Side-chain swaps in a minibinder against CGI121

The target is the EKC/KEOPS complex subunit CGI121 from Saccharomycetaceae.

Target sequence: MLDVHIPQFKDYKVQLAFFKDVVNVQDIRSKVAELPFGFIDARNVLSLEQLSSAVYKALIEVKYNKMRSKNLNSEVVLSLSPTSNIGDALRSFGIQEDSSVLILVRVASMDESSEERDFSSLIEGSEIELSDDNLRKYADIELIKRVCKKQLK

Starting binder sequence: SEEEEKQAKKNIKKMIKDLAEKGKMQAIIDLAEKIPGFSPEEILYLGSVYLHYLLLYLAKKLEEEENQ

This is the structural model for those sequences.
């Protein structure tokens, strides 16, 4: 688990975790709307800067009262996408039927506490270090190129 | 004027490419918030453009590393 600090939004606690070899994605997807987490398919993520920038953008949407989703964790997933289309964002960065590498995100106010047991009981996979090296190892450059082509028009 | 607004948007998009390579989303948003005439929707769009260029840059770097 990685704690991220954003100086402009110090009222918020940001937590990220990276999982490989996840085998229960269908179970997670059936619950995703009710869970207090965002789930990102790591195949389209190459760096911590992408994740930090998505969290920052989601917090800016809260600042301007322009959120597209019901909660901030889902908004982070949407904010990874360069497009405004919610469906495209979820197809590119959200948890998929064939996902096996996931990034878990939680953005919460500092007044809230996080329960660690929810992570371990939810995801059937191996937690690994969230680092640029590990992100690049599990990214899929051909999928990323397809995302890039969709966005330029 | 509409022509001045169009030119300012082009300039910002040009700057965003360079700043994405340097990992400076916060700088882009801070700059845009100081320029008159940017709406919240336009500021959020700059965030989307930043993420687009960041992804292109990172993909290019990954390909260069794999070719060595």
């Amino acid at each position: 688990m990685l704690d991220v600090h954003i100086p402009q939004f110090k009222d918020y606690k940001v937590q990220l975790a990276f999982f490989k070899d996840v085998v229960n994605v269908q179970d997670i997807r059936s619950k995703v709307a009710e869970l207090p987490f965002g789930f990102i398919d790591a195949r389209n993520v190459l760096s911590l800067e992408q994740l930090s920038s998505a969290v920052y953008k989601a917090l800016i949407e809260v600042k301007y009262n322009k959120m597209r989703s019901k909660n901030l964790n889902s908004e982070v997933v949407l904010s990874l996408s360069p497009t405004s289309n919610i469906g495209d964002a979820l197809r590119s960065f959200g948890i998929q039927e064939d996902s096996s590498v996931l990034i878990l995100v939680r953005v919460a106010s500092m007044d809230e506490s996080s329960e660690e047991r929810d992570f371990s009981s939810l995801i059937e996979g191996s937690e690994i270090e969230l680092s640029d090296d590990n992100l690049r190892k599990y990214a899929d450059i051909e999928l990323i190129k397809r995302v890039c082509k969709k966005q330029l028009k | 004027s509409e022509e001045e607004e169009k030119q300012a948007k082009k300039n910002i998009k040009k700057m965003i490419k360079d700043l994405a390579e340097k990992g400076k989303m916060q700088a882009i948003i801070d700059l845009a918030e100081k320029i008159p005439g940017f709406s919240p929707e336009e500021i959020l769009y700059l965030g989307s453009v930043y993420l687009h260029y960041l992804l292109l840059y990172l993909a290019k770097k990954l390909e260069e590393e794999e070719n060595q």

All structures and binding outcomes here are computed predictions, not measurements.

The first variant puts G47D and S48Y into helix 3 of the starting binder, which is the template until a variant improves on it. Gly47 only grazes target Lys57, and Ser48 rests on target Pro82. Predicted binding drops sharply, and both swaps are discarded. No reliable bound pose emerges. Two larger side chains may crowd this spot, but their effects cannot be separated.

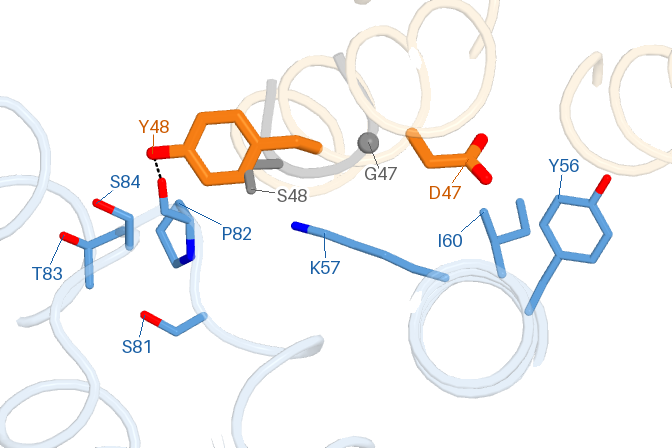
G47D and S48Y near target Tyr56, Lys57, Ile60 and Pro82, with old side chains in gray, new ones in orange and target residues in blue. Dashes in these pictures mark polar contacts in a single prediction; the text follows the consensus of the predictions, so the two can differ.

P40V and E63R alter opposite ends of helix 3. Pro40 lies against target Tyr64, while Glu63 touches target Ile141 and forms a salt bridge with target Lys145. Bearing these swaps, the binder is predicted to bind much less strongly, so the template stands. Its placement is uncertain, but arginine would plausibly repel the lysine that glutamate attracts.

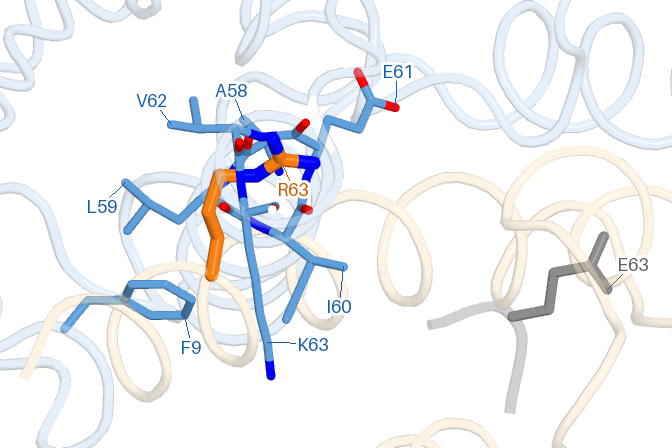
E63R laid onto the template's pose, with target Phe9 and Ala58 through Lys63.

L51W and L54H replace two leucines in the middle of helix 3. Leu51 contacts target Ser53, and Leu54 contacts target Glu49 and Gln50. The computed effect is strongly unfavorable, and neither swap is kept. There is no dependable complex to inspect, though rigid rings may fit poorly where leucines sit close against a target helix.

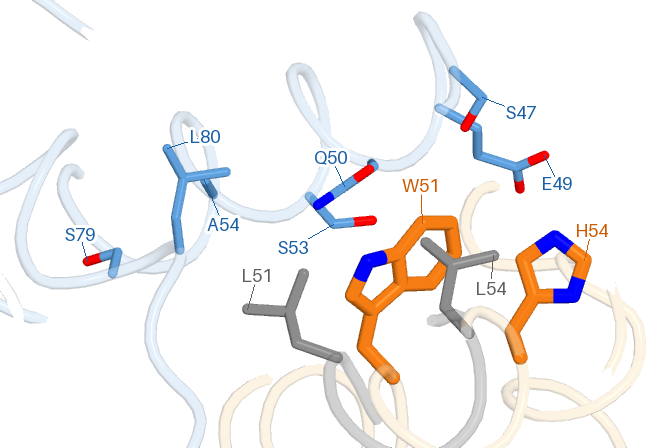
L51W and L54H with target Glu49, Gln50, Ser53 and Ala54.

L54E and L62D put two acids on helix 3, where Leu54 meets target Glu49 and Gln50, and Leu62 meets target Arg136 and Ile141. The predicted verdict is a large loss, leaving the template unchanged. The new contacts cannot be assigned. Both swaps remove nonpolar surface, and binder Glu54 may also be repelled by target Glu49.

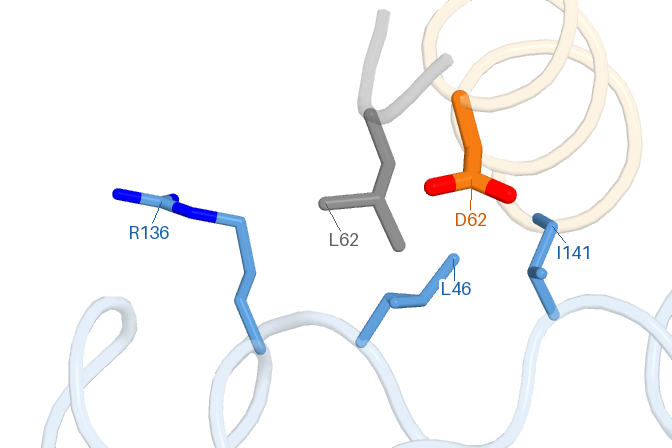
L62D laid onto the template's pose, beside target Leu46, Arg136 and Ile141.

E41F and I43N fall near the start of helix 3. Glu41 pairs with target Lys66, and Ile43 leans on target Tyr64. This variant's modelled grip is far looser than the template's, and it is set aside. It settles into no clear pose, perhaps because it gives up a salt bridge and a hydrophobic contact at once.

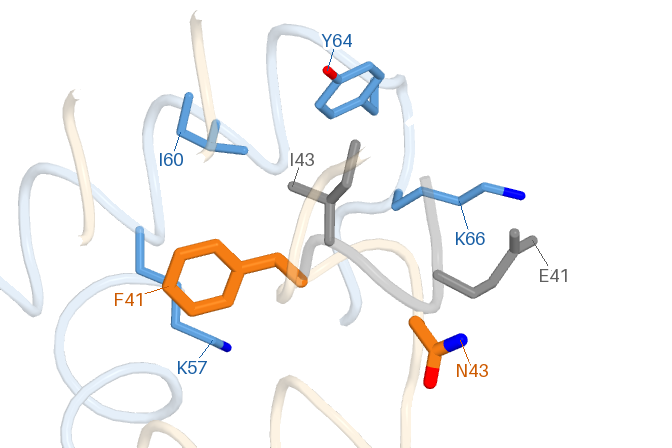
E41F and I43N overlaid on the template's pose, with target Lys57, Ile60, Tyr64 and Lys66.

E33V in helix 2 comes with S48D in helix 3. Glu33 makes a salt bridge to target Lys63 and a hydrogen bond to target Tyr64, while Ser48 touches target Pro82. Predicted binding goes down, and the template stays.

Val33 now only brushes target Tyr64, whereas Asp48 still touches target Pro82 and gains a salt bridge to target Lys57. Binder Asp30 picks up hydrogen bonds to target Gln8 and Tyr56, and binder Gln26 stops packing against that glutamine. The new polar contacts apparently fail to repay what is lost, possibly because stripping water from an aspartate is costly.

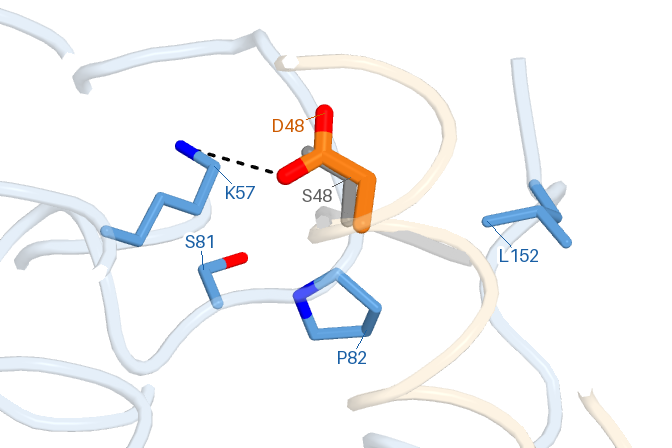
S48D with target Lys57, Ser81, Pro82 and Leu152.

E33K and L56K introduce two lysines. Glu33 bonds with target Lys63 and Tyr64, and Leu56, on helix 3, covers target Cys148. With these swaps the binder is expected to bind far more weakly, and both are dropped. No trustworthy pose results. A likely difficulty is that one new charge faces a target lysine while the other replaces a nonpolar contact.

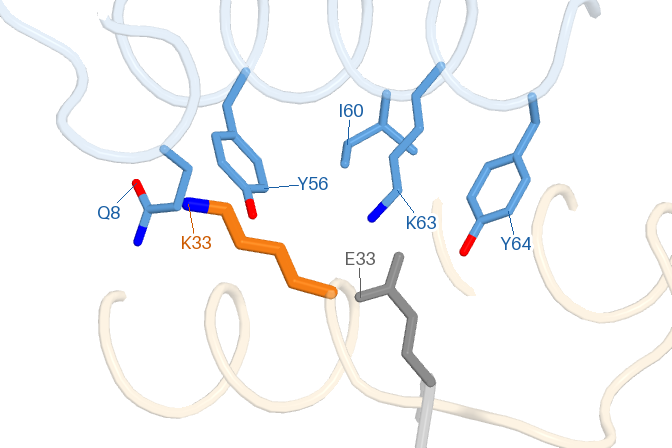
E33K laid onto the template's pose, near target Ile60, Lys63 and Tyr64.

M25K and I29S both lie in helix 2, where Met25 sits against target Ser53 and Tyr56, and Ile29 against target Tyr56 and Ile60. The effect on predicted binding is very unfavorable, so the template is retained. Although the bound arrangement is unresolved, a charged residue and a small polar one probably cover the target's tyrosine ring poorly.

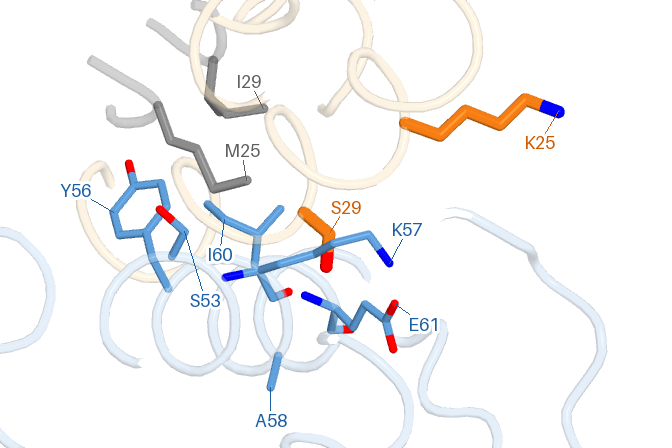
M25K and I29S overlaid on the template's pose, with target Ser53, Tyr56 and Ile60.

E33M is paired with L58A in helix 3. Glu33 engages target Lys63 and Tyr64, and Leu58 nestles among target Leu46, Ser47 and Gln50. The computed result is a heavy loss, and neither swap carries forward. The binder cannot be placed reliably. Alanine may leave a gap where leucine fits, while methionine cannot reproduce the glutamate's salt bridge.

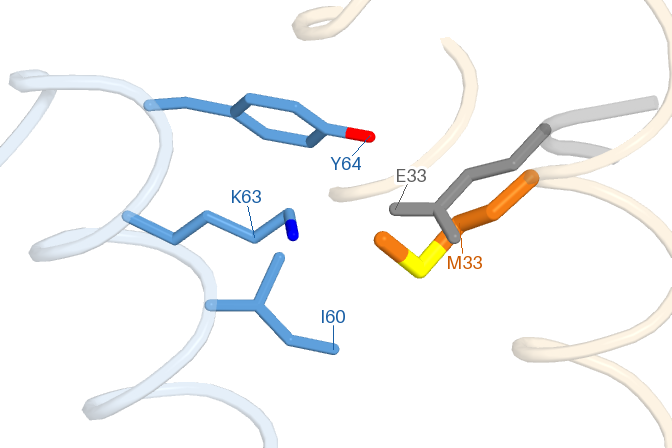
E33M with target Ile60, Lys63 and Tyr64.

D30R reverses a charge in helix 2, and I43E adds one in helix 3. Asp30 hardly reaches target Tyr56, while Ile43 lies on target Tyr64. The variant's predicted hold is much looser, and the template remains. No convincing pose is found. An acid is probably a poor substitute for isoleucine against an aromatic ring, though the arginine may contribute too.

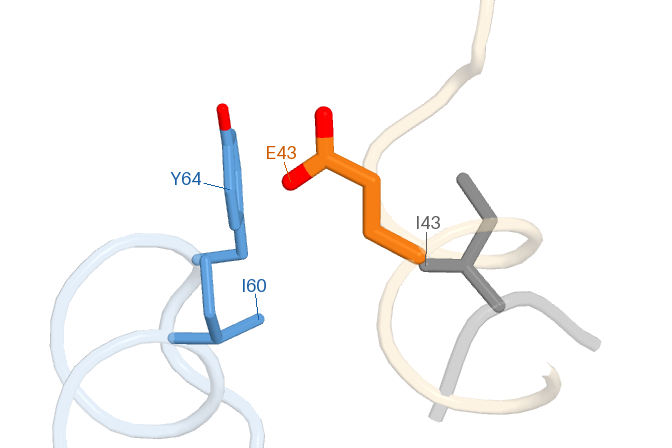
I43E beside target Ile60 and Tyr64.

L44V and L55T shorten two side chains on helix 3. Leu44 contacts target Ile60, Glu61 and Lys66, and Leu55 contacts target Ile144, Val147 and Cys148. Computed binding falls relative to the template, which is kept.

Val44 no longer reaches target Ile60, and Thr55 retains only target Cys148. Elsewhere, binder Ser48 trades its contact with target Pro82 for a hydrogen bond to target Lys57, and binder Leu58 loses target Gln50. Binder Glu41 and Leu51 gain packing against target Lys66 and Ala54, respectively. The leucines' length seems useful for reaching the target's nonpolar side chains.

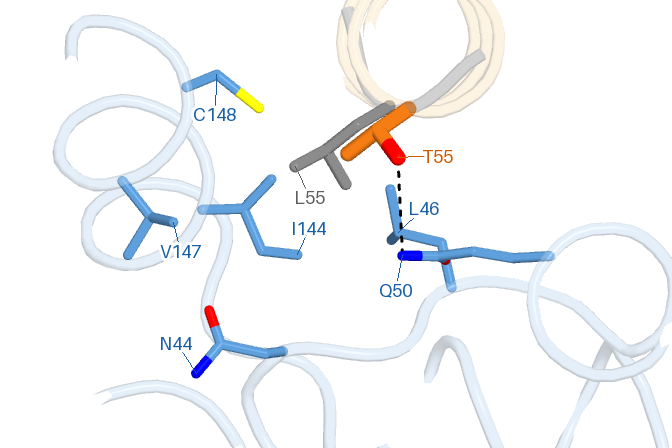
L55T with target Leu46, Ile144, Val147 and Cys148.

I29V trims a helix 2 side chain, and L58A returns in helix 3. Ile29 touches target Tyr56 and Ile60, and Leu58 touches target Leu46, Ser47 and Gln50. Carrying both, the binder is predicted to bind much less strongly and is not adopted. Its pose is indeterminate. Both replacements are still nonpolar, suggesting that size matters. L58A has now appeared in two large losses, but never alone.

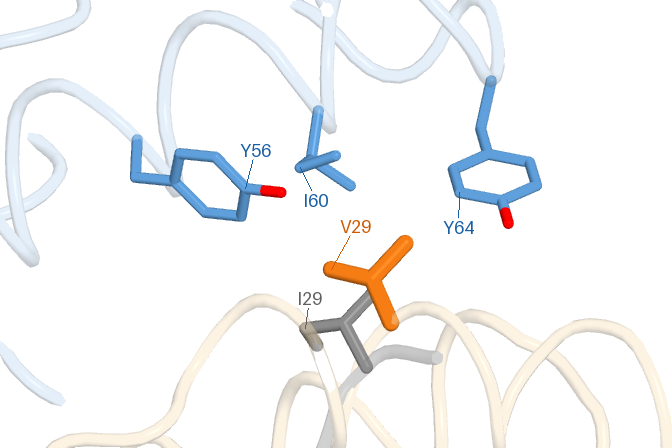
I29V with target Tyr56, Ile60 and Tyr64.

M25Q in helix 2 accompanies H52F in helix 3. Met25 meets target Ser53 and Tyr56, while His52 lies among target Pro82, Cys148 and Leu152. The modelled effect is strongly unfavorable, and the template holds. Without a credible pose the cause stays open: glutamine may be too polar for its site, or phenylalanine may lack a polar group that its site needs.

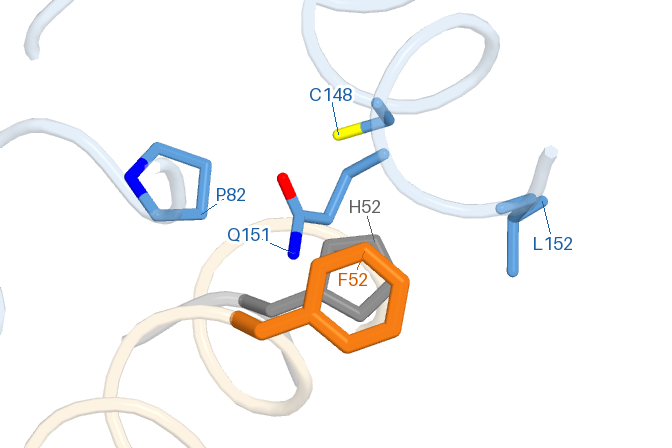
H52F with target Pro82, Cys148, Gln151 and Leu152.

P40A and L51H change helix 3 where Pro40 touches target Tyr64 and Leu51 touches target Ser53. The prediction is a large loss, so both are left behind. The new contacts are unknown. Each position has now figured in two large losses, which hints that proline and leucine fit well there without showing which matters more.

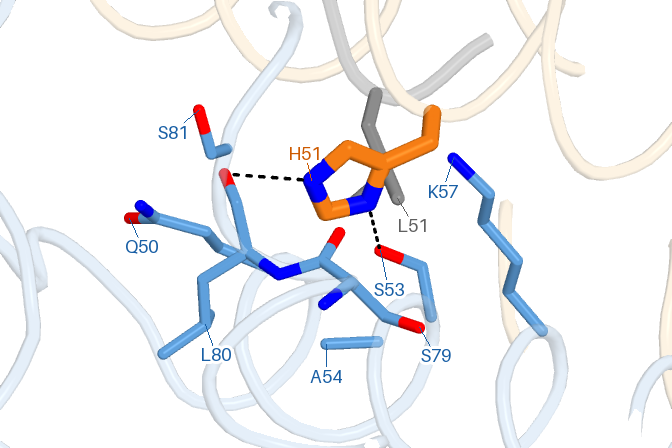
L51H with target Gln50, Ser53, Ala54 and Lys57.

E33D shortens the helix 2 acid that reaches target Lys63 and Tyr64. L44K replaces the helix 3 leucine lying on target Ile60, Glu61 and Lys66. The expected grip is far looser than before, and the template is unchanged. No well-defined complex forms in the prediction. Binder Lys44 may be unwelcome beside a target isoleucine and lysine, and aspartate may fall short of the glutamate's partners.

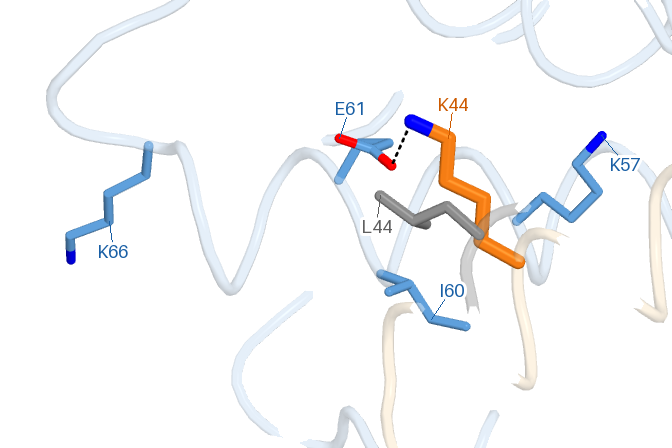
L44K with target Lys57, Ile60, Glu61 and Lys66.

V49M and H52Y sit about a turn apart on helix 3. Val49 has no lasting contact with the target, and His52 touches target Pro82, Cys148 and Leu152. Predicted binding goes up, and this variant becomes the template.

Tyr52 keeps the histidine's contacts and adds a hydrogen bond to the backbone of target Cys148. Met49 reaches target Leu152, as binder Tyr45 now does too. The gain plausibly comes from the added bond and fuller cover of that leucine. The phenylalanine tried earlier lacks tyrosine's hydroxyl, but it came with a different partner swap, so the comparison does not isolate that group.

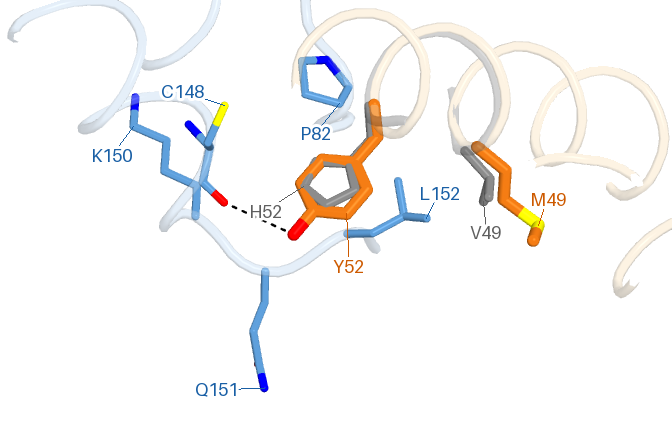
H52Y and V49M with target Pro82, Cys148 and Leu152.

A27D in helix 2 and G47Y in helix 3 are added to the template carrying V49M and H52Y. Ala27 makes no consistent target contact, and Gly47 only skims target Lys57. With these swaps the binder is predicted to bind more strongly, and both are kept.

Asp27 still has no regular partner on the target, while Tyr47 lies against target Tyr56, Lys57 and Ile60. Binder Met25 gains a backbone hydrogen bond to target Glu49, binder Gln26 a hydrogen bond to target Gln8, and binder Leu44 a contact with target Tyr64. In exchange, binder Gln26 and Ile29 lose their packing against target Tyr56 and Ile60, respectively, and binder Glu33 loses its salt bridge to target Lys63. Tyrosine probably fills space that glycine leaves empty, although a contribution from A27D cannot be excluded. Lack of room at position 47 is thus an unlikely explanation for the first variant's loss.

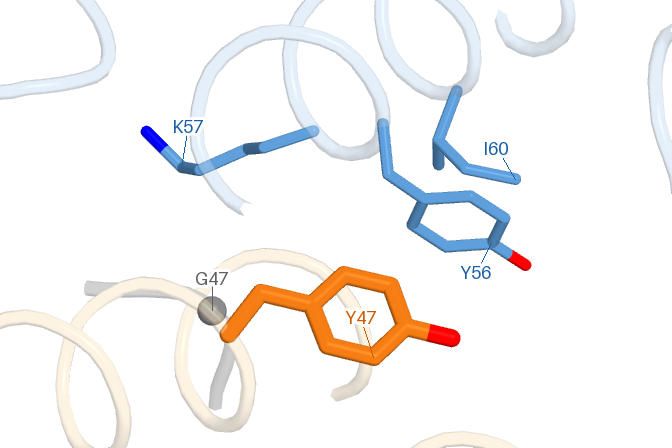
G47Y with target Tyr56, Lys57 and Ile60.

The best design by prediction carries A27D, G47Y, V49M and H52Y, and its interface is modelled with confidence.

Final binder sequence: SEEEEKQAKKNIKKMIKDLAEKGKMQDIIDLAEKIPGFSPEEILYLYSMYLYYLLLYLAKKLEEEENQ

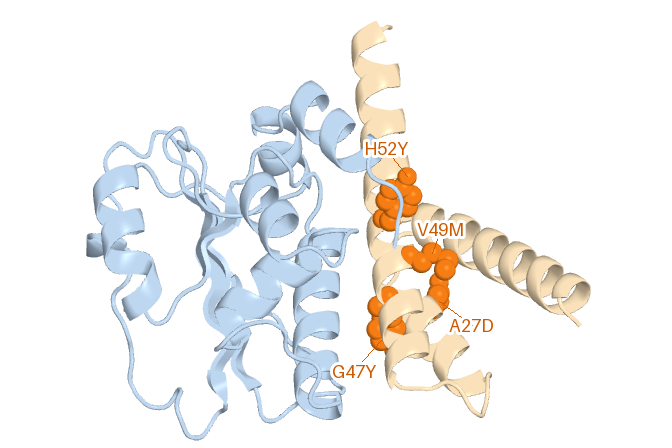
The whole final complex, with the target in pale blue, the binder in pale orange and the side chains changed by A27D, G47Y, V49M and H52Y as orange spheres.

The predictions favor a binder whose helix 3 presents a long, largely nonpolar face. They favor leucines at binder positions 44, 51, 54, 55, 56, 58 and 62, with Pro40 and Ile43 against target Tyr64, and Met25 and Ile29 from helix 2 against target Tyr56. Both improvements put larger side chains within reach of target surface: Tyr47 by target Tyr56, Lys57 and Ile60, and Met49 and Tyr52 by target Leu152, with Tyr52 also bonding to the target backbone. Acids suit the ends of helix 3, where Glu41 and Glu63 pair with target Lys66 and Lys145, whereas the salt bridge from binder Glu33 appears dispensable.

Because every swap came with a partner, these preferences are inferences from pairs. Taken together, the predictions argue against shortening the nonpolar contact residues, replacing them with charged or polar ones, putting rings at binder positions 51 and 54, or placing positive charge beside the target's lysines.